Side-chain substitutions in a minibinder against a TOBE domain

An exposed β-strand poses a mixed chemical problem. Its backbone needs hydrogen-bond partners once water is displaced, while the side chains around it, some greasy and some polar, need neighbors of suitable shape and charge. The target here, a TOBE domain-containing protein from Methylococcaceae, presented a site made mostly of strands, with short loops and helical stretches alongside.

The target sequence, possibly one domain of the protein: MQLSTRNQWQGIVKAINHGSIVSEVTLEISPEVTVISIVSKAAVEALGLKVGSKAYALMKSTEVTLAVD

The starting 91-residue minibinder: SVHIAFIEAKKGGRLKNAQMIISQENIIALFRELVEEGGDYRYAYELLRRFLYFRLDKIEREGASPDLVRRARAIADRAFARIRAEVDAAQ

Co-folded model of the target and the binder:
């Protein structure tokens, strides 16, 4: 069985709360809808995410991945 | 990268709906990524557990569905039990 459908939500990074090795990224999809993602600090750095960045939450059937345009 | 995500819909500052993208596999994969970055199994375990349960507690206090929170906690409990075994074996 193959999963071929992708869901993606585009938004603006509203906040990044850095821990020591884990970060919490808040992505505002709309004034009323927010995605809060828990990611490694290294991933935030690799993607160059900052408050104000345009980013996408990408999902397969069992996971969500953040990406930057 | 592997992500755990909480999707919140709010109106007037009140939580109106919440969804979670959470699985045992994603929690374990994130743990292993953190170990790869920091090299410390126990530290990665404790920090990830603290962040995830803190977020679950917060969304529960904000009024998320009891069923949603209960299911997410069960997934987290299972994942961290397996991770704890991996941490213990690495000592």
């Amino acid at each position: 069985m193959q999963l071929s459908t992708r869901n993606q939500w585009q938004g603006i990074v509203k906040a990044i709360n850095h821990g020591s090795i884990v970060s919490e990224v808040t992505l505002e999809i709309s004034p009323e809808v927010t995605v809060i993602s828990i990611v490694s600090k290294a991933a935030v750095e690799a993607l160059g995410l900052k408050v104000g960045s345009k980013a996408y939450a990408l999902m397969k059937s069992t996971e969500v991945t953040l990406a930057v345009d | 990268s592997v992500h755990i995500a909480f999707i919140e819909a709010k109106k007037g500052g009140r939580l109106k709906n919440a969804q979670m993208i959470i699985s045992q596999e994603n929690i374990i994969a994130l743990f292993r990524e953190l170990v790869e970055e920091g090299g410390d199994y126990r530290y990665a375990y404790e920090l990830l557990r603290r962040f995830l349960y803190f977020r679950l507690d917060k969304i529960e206090r904000e009024g998320a569905s009891p069923d949603l929170v209960r299911r997410a906690r069960a997934i987290a409990d299972r994942a961290f039990a397996r991770i704890r075994a991996e941490v213990d074996a690495a000592q």

All structures and binding effects described here came from computation, not measurement. Each trial made one or more substitutions in the template, meaning the best design so far, and was compared with it. The starting design could not be placed on the target with confidence.

Trial 1 combined Lys10→Asn in the binder's first strand with Leu47→Thr in its second helix. In the model, the pair appeared to leave the binder better at binding the target. A definite pose emerged, with Asn10 making a backbone-to-backbone hydrogen bond to target Glu32 and Thr47 resting against target Ile21 and Val22. Neither substitution could be credited alone, and both were carried forward.

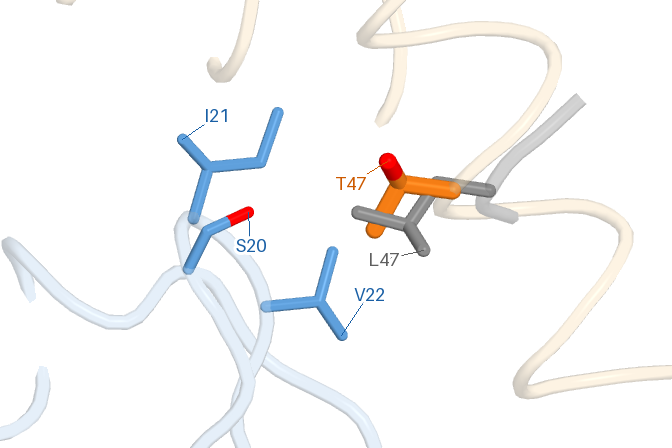
Leu47→Thr near target Ser20, Ile21 and Val22, with the old side chain gray, the new one orange and target residues blue. The close-ups each come from a single predicted structure, whose polar contacts are dashed; the text counts only contacts that most of the models share.

With Glu8→Leu, in trial 2, the binder likely ranked far below the template. Glu8, in the first strand, had paired its backbone with target Thr34 and lain against target Ile36; the variant had no reliable pose. Leucine offers the same backbone groups, so the trouble presumably came from its branched, nonpolar side chain.

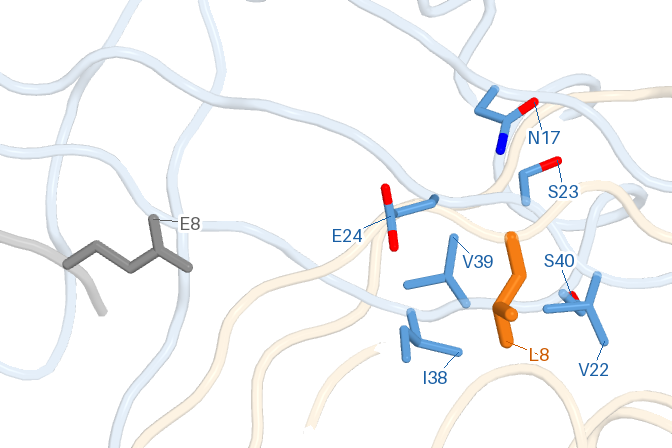
Glu8→Leu, with the variant laid onto the earlier design's pose and target Val22, Glu24 and Ile38 among the residues drawn.

Trial 3 introduced Phe6→Leu and Gln19→Thr, and the target was predicted to find this binder a looser partner. Phe6 had shared a backbone hydrogen bond with target Ile36, while Gln19, in the second strand, had only grazed target Thr65. The variant's placement became uncertain, and either substitution might have been responsible.

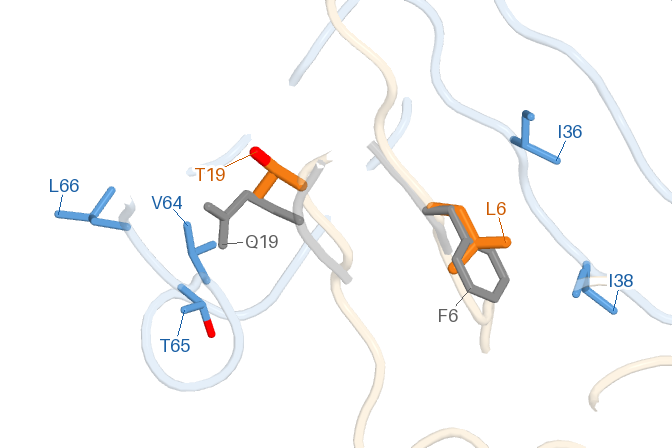
Phe6→Leu and Gln19→Thr, with target Ile36, Ile38 and Thr65.

Trial 4 paired Ala5→Val with Leu34→Tyr, and the prediction placed it far below the template. Ala5 had lightly touched target residues 35 to 37, and Leu34, in the first helix, had nestled against target Ile21, Val22 and Ser40. No dependable pose remained. Tyrosine may have been too bulky for that spot, but its effect could not be separated from the valine's.

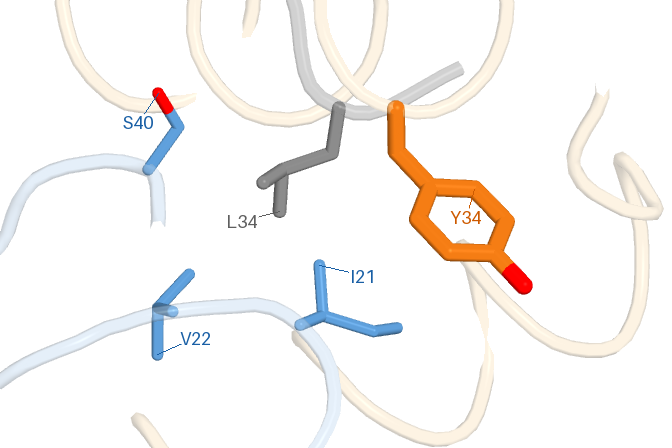
Leu34→Tyr beside target Ile21, Val22 and Ser40.

With Thr47→Glu installed in trial 5, the design was predicted to be a far superior binder. Where threonine had simply rested on target Ile21 and Val22, glutamate lay along target Gly19, Ser20 and Val22 and hydrogen-bonded to the backbone of Ser20, Ile21 and Val22. A carboxylate can accept hydrogen bonds from neighboring backbone NH groups in a loop, which plausibly explained the gain. Glu47 joined the template.

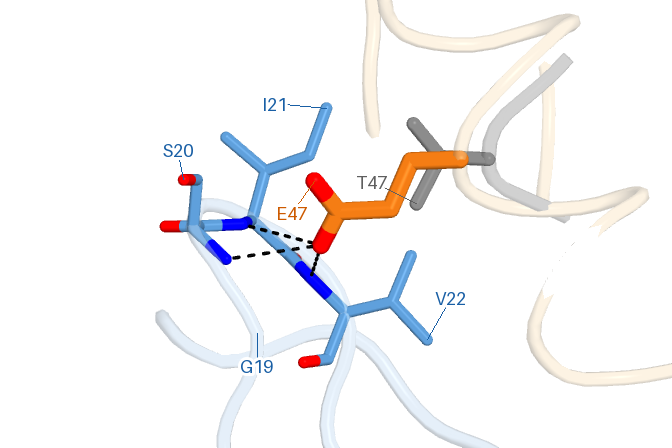
Thr47→Glu beside target Gly19, Ser20, Ile21 and Val22.

The short version for trial 6, Phe51→Asn: likely much worse binding. From the second helix, the phenyl ring had spread across target Asn17, Gly19, Val22, Ser23, Glu24 and Ile38. Asparagine reached only Val22. One possible cost was placing an amide, which needs hydrogen-bond partners, against a partly nonpolar surface.

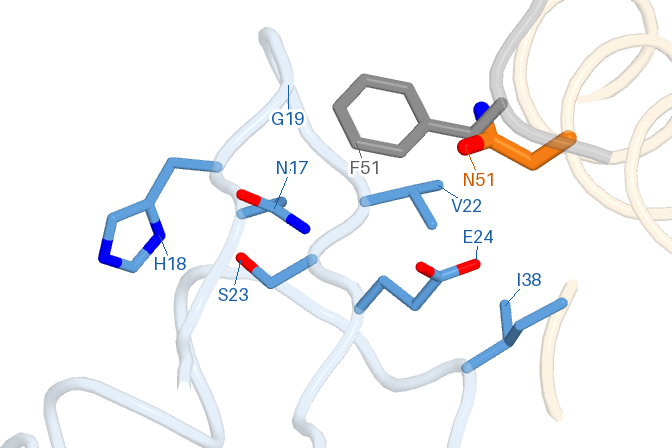
Phe51→Asn, with target Asn17, Val22, Glu24 and Ile38.

Trial 7 tried Phe51→Leu, which in the model appeared to leave the binder far worse at binding. Leucine kept only target Val22 and Ile38. Elsewhere, binder Gln19 settled against target Thr65, and binder Leu30 left target Ser40. Being hydrophobic was evidently not enough, perhaps because a branched side chain sat poorly where a flat ring had lain.

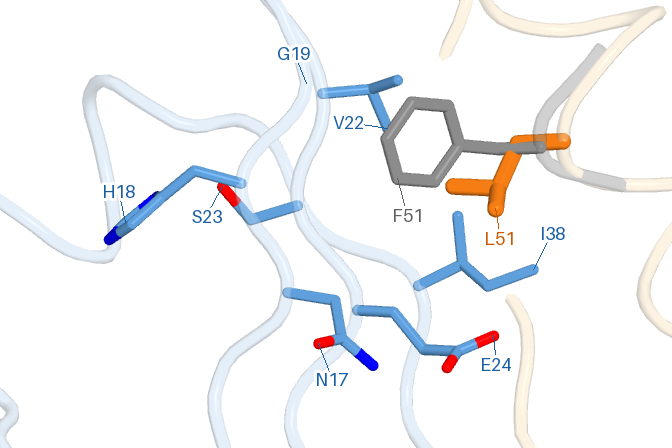
Phe51→Leu, with target Gly19, Val22, Glu24 and Ile38.

With Ile7→Leu and Ala9→Arg, both in the first strand, the binder of trial 8 likely ranked alongside the template. Ile7 had leaned on target Trp9 and Met59, and Ala9 had brushed target Glu32; neither replacement held a steady contact. The pose shifted, and binder residues 4, 6 and 8 lost their backbone bonds to the target strand. In exchange, binder Phe6 met target Ile36, binder Lys16 formed a salt bridge with target Glu28, and binder Asn17 paired its backbone with target Glu32. These gains may have offset the losses, and the template stayed as it was.

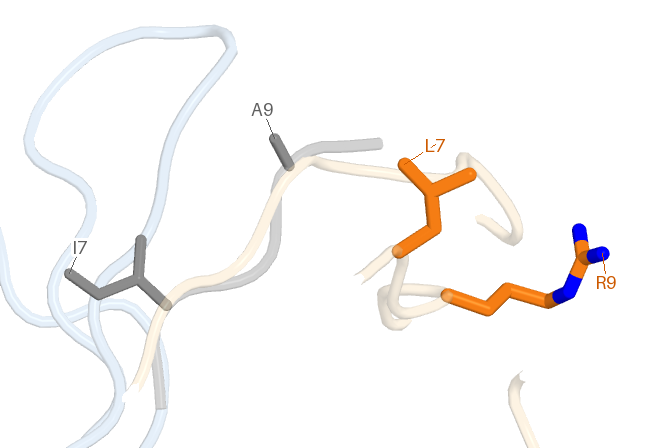
Ile7→Leu and Ala9→Arg, with the old binder laid onto the new pose and no target residue close enough to draw.

Trial 9 put Ala44→Met into the second helix, and the target was expected to find the result a much looser partner. Alanine had scarcely reached target Ile21, whereas methionine pressed against it. Hydrogen bonds appeared from binder Asn26 to target Glu63 and from binder Glu47 to target Ser20, but binder Leu30 lost target Ile38, Val39 and Ser40. The longer side chain may have gained its own contact at the expense of the first helix.

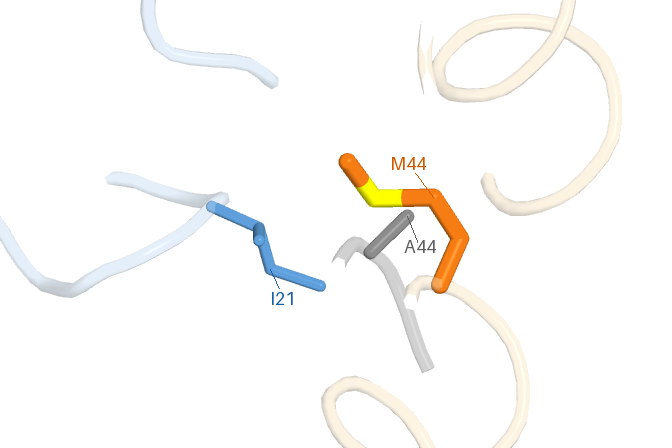
Ala44→Met beside target Ile21.

Modelling of Glu8→Gln, trial 10, placed it level with the template. Glutamine preserved both the backbone bond to target Thr34 and the contact with target Ile36, suggesting that the negative charge was dispensable. Binder Gln19 gained contact with target Thr65, and binder Leu30 lost target Ser40. The template kept Glu8.

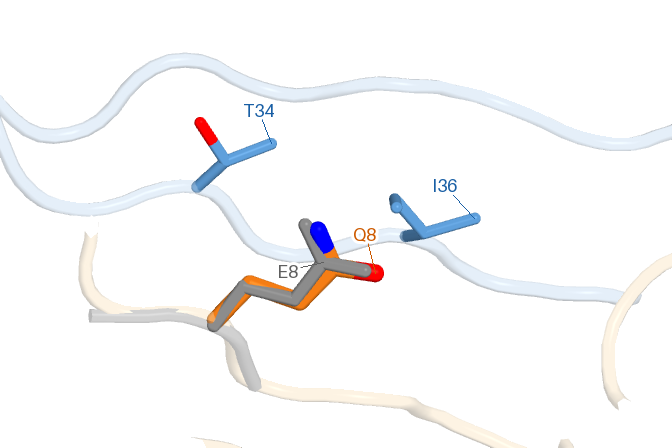
Glu8→Gln beside target Thr34 and Ile36.

With Ala5→Trp installed in trial 11, the design was computed to be a superior binder. Alanine had only skimmed the target strand, but the indole covered target Val35, Ser37, Ala57 and Met59. Burying this largely nonpolar patch was the likely benefit. Binder Phe6 and Arg55 also gained contact with target Ile36 and Ile38 respectively, while binder Ile21 left target Met59 and binder Leu30 left target Ser40. Trp5 was carried forward with Asn10 and Glu47.

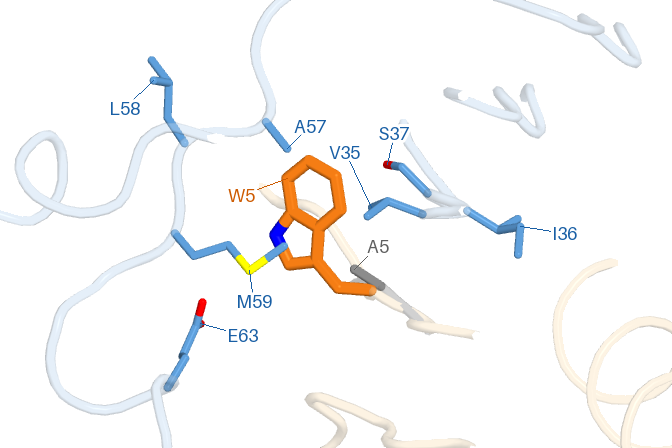
Ala5→Trp, with target Val35, Ser37, Ala57 and Met59.

For trial 12, Ile21→Ala in the binder's second strand, the short version was likely no change in binding. The isoleucine had rested against target Glu63, and alanine made no lasting contact. A hydrocarbon touching a charged surface residue had probably contributed little. The substitution was not kept.

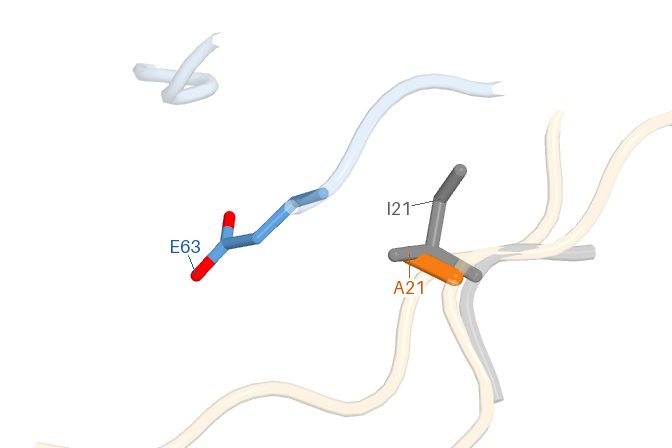
Binder Ile21→Ala near target Glu63.

Trial 13 combined Asn26→Ser and Ala44→Ser, which in the model appeared to leave the binder far worse at binding. Position 26, in the first helix, lost a faint contact with target Glu63, and Ser44 grazed target Ile21 much as alanine had. Binder Leu52 and Arg55 both came off target Ile38, while binder Ile21 regained target Met59. The small local changes did not explain so large a drop, and neither substitution could be singled out.

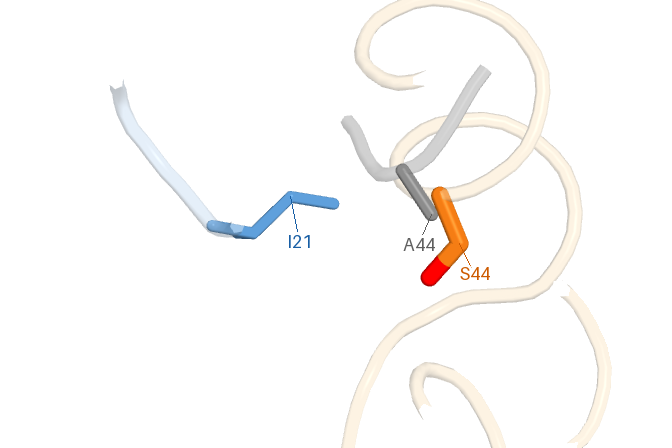
Ala44→Ser beside target Ile21.

With Glu8→Asp, in trial 14, the binder likely ranked below the template. Aspartate kept the backbone bond to target Thr34 but no longer reached target Ile36. Binder Phe51 also lost target Ile38, while binder Ile21 picked up target Met59. Taken with the leucine and glutamine variants, this suggested that position 8 needed both length and a polar tip.

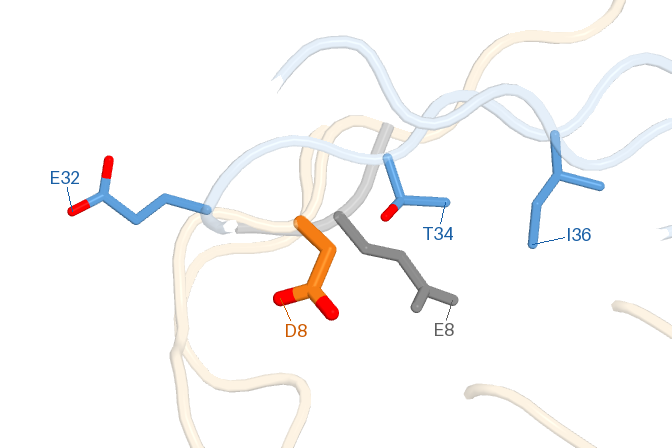
Glu8→Asp, with target Glu32, Thr34 and Ile36.

Trial 15 introduced Ser1→Trp and Glu47→Tyr, and the target was predicted to find this a far looser partner. Ser1, at the binder's tip, had brushed target Val39 and Ala43, but tryptophan found no stable contact. Glu47 in this template only rested on target Ile21, without its earlier hydrogen bonds; tyrosine touched target Ser20, Ile21 and Val22 and bonded to the Ser20 backbone. The pose moved, bringing binder Leu30 and Glu33 onto target Ser40, pulling binder His3 from target Ser37 and Val39, and ending the packing of binder Phe6 against target Ile36. Those strand losses may have outweighed the gains, though which substitution caused them was unresolved.

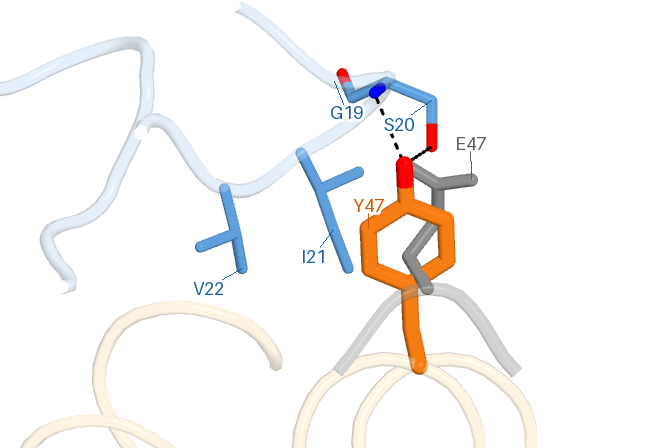
Glu47→Tyr beside target Gly19, Ser20, Ile21 and Val22.

The prediction for Arg55→Ala, trial 16, placed it below the template. From the second helix, arginine had formed a salt bridge with target Glu24 and lain across target Ile36 and Ile38, all of which alanine hardly reached. The binder shifted: its Trp5 traded target Ser37 for Trp9, its His3 slipped off target Val39, and its Ile4 lost the backbone bond to target Ile38, despite some new contacts elsewhere. Arginine probably suited this spot by offering a charged tip on a long hydrocarbon stem.

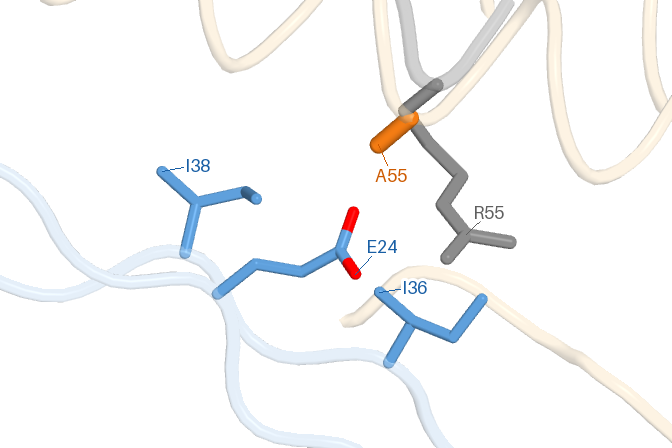
Arg55→Ala, with target Glu24, Ile36 and Ile38.

With Phe51→Ala installed in trial 17, the design was predicted to be a roughly equivalent binder. Alanine retained target Val22 but gave up Gly19, Ser23, Glu24 and Ile38, and binder Leu52 also lost target Ile38. The contacts did not explain why this was tolerated when asparagine and leucine were not. An ill-fitting side chain may cost more than a missing one, or the template, which now carried Trp5, may have depended less on this position. Phe51 stayed.

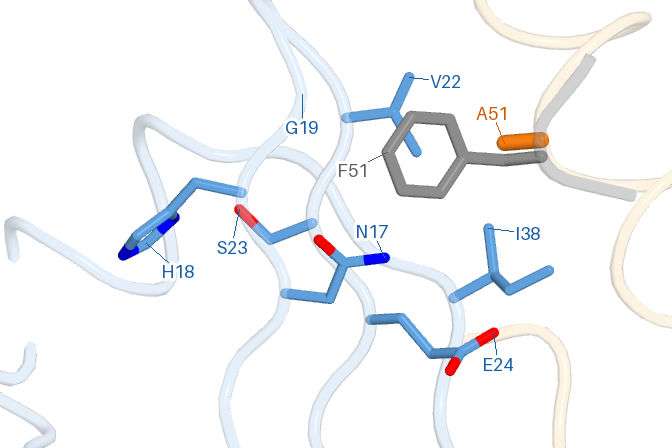
Phe51→Ala, with target Gly19, Val22, Glu24 and Ile38.

The short version for trial 18, Leu52→Val: likely no change in binding. Leucine, in the second helix, had sat against target Ile38. The shorter valine only just reached that residue, and binder Arg55 lost its contact with it too. This packing seemed to matter little on its own, and the template was retained.

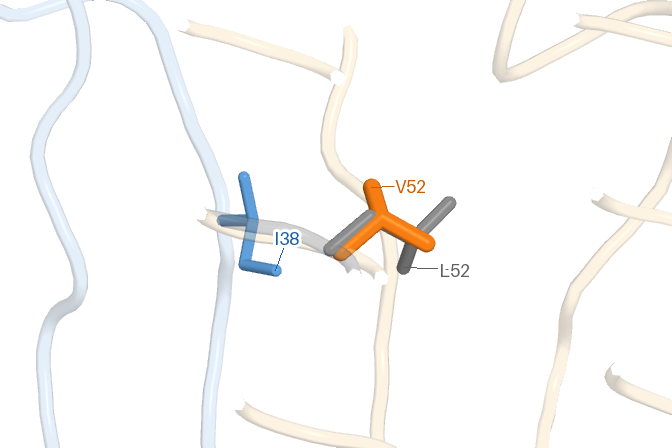
Leu52→Val beside target Ile38.

The best design overall was that of trial 11, which differed from the start by Ala5→Trp, Lys10→Asn and Leu47→Glu. It was predicted to bind far better than the starting design, with a confidently modelled interface.

Its sequence: SVHIWFIEANKGGRLKNAQMIISQENIIALFRELVEEGGDYRYAYEELRRFLYFRLDKIEREGASPDLVRRARAIADRAFARIRAEVDAAQ

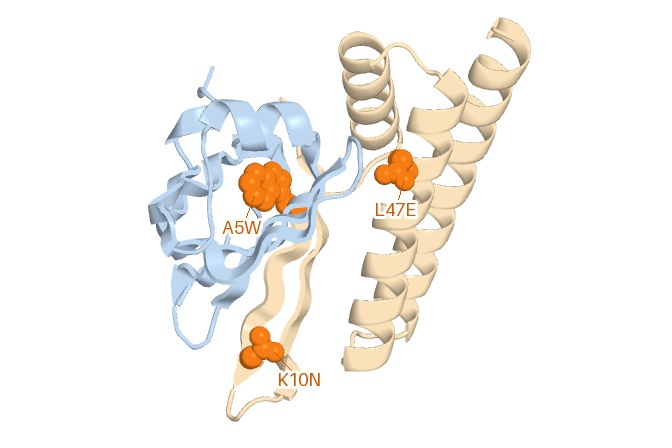
The whole final complex, with the target pale blue, the binder pale orange and the side chains that differ from the start as orange spheres.

The predictions favored a binder whose first strand paired with the target's, through backbone hydrogen bonds from Ile4, Phe6, Glu8 and Asn10 to target Ile38, Ile36, Thr34 and Glu32 respectively. Along that strand they favored a large aromatic residue at position 5, covering target Val35, Ala57 and Met59, and a long polar one, glutamate or glutamine, at position 8.

On the binder's second helix, they preferred glutamate at 47, beside the target loop around Ser20 and Ile21, although its hydrogen bonds varied between models. They also preferred arginine at 55, opposite target Glu24, alanine at 44, and phenylalanine at 51, where alanine was tolerated in the design carrying Trp5. From the first helix, Leu30 and Leu34 supplied nonpolar packing, while Glu33 and Glu37 hydrogen-bonded to target Ser40. Binder positions 21 and 52 could be trimmed at little predicted cost.

The choices to avoid, by these predictions, were leucine or aspartate at 8, asparagine or leucine at 51, methionine at 44 and alanine at 55. The paired substitutions that ranked lower warranted caution too, though no member was convicted alone. Added bulk was favored where it covered open nonpolar surface and left the strand pairing intact.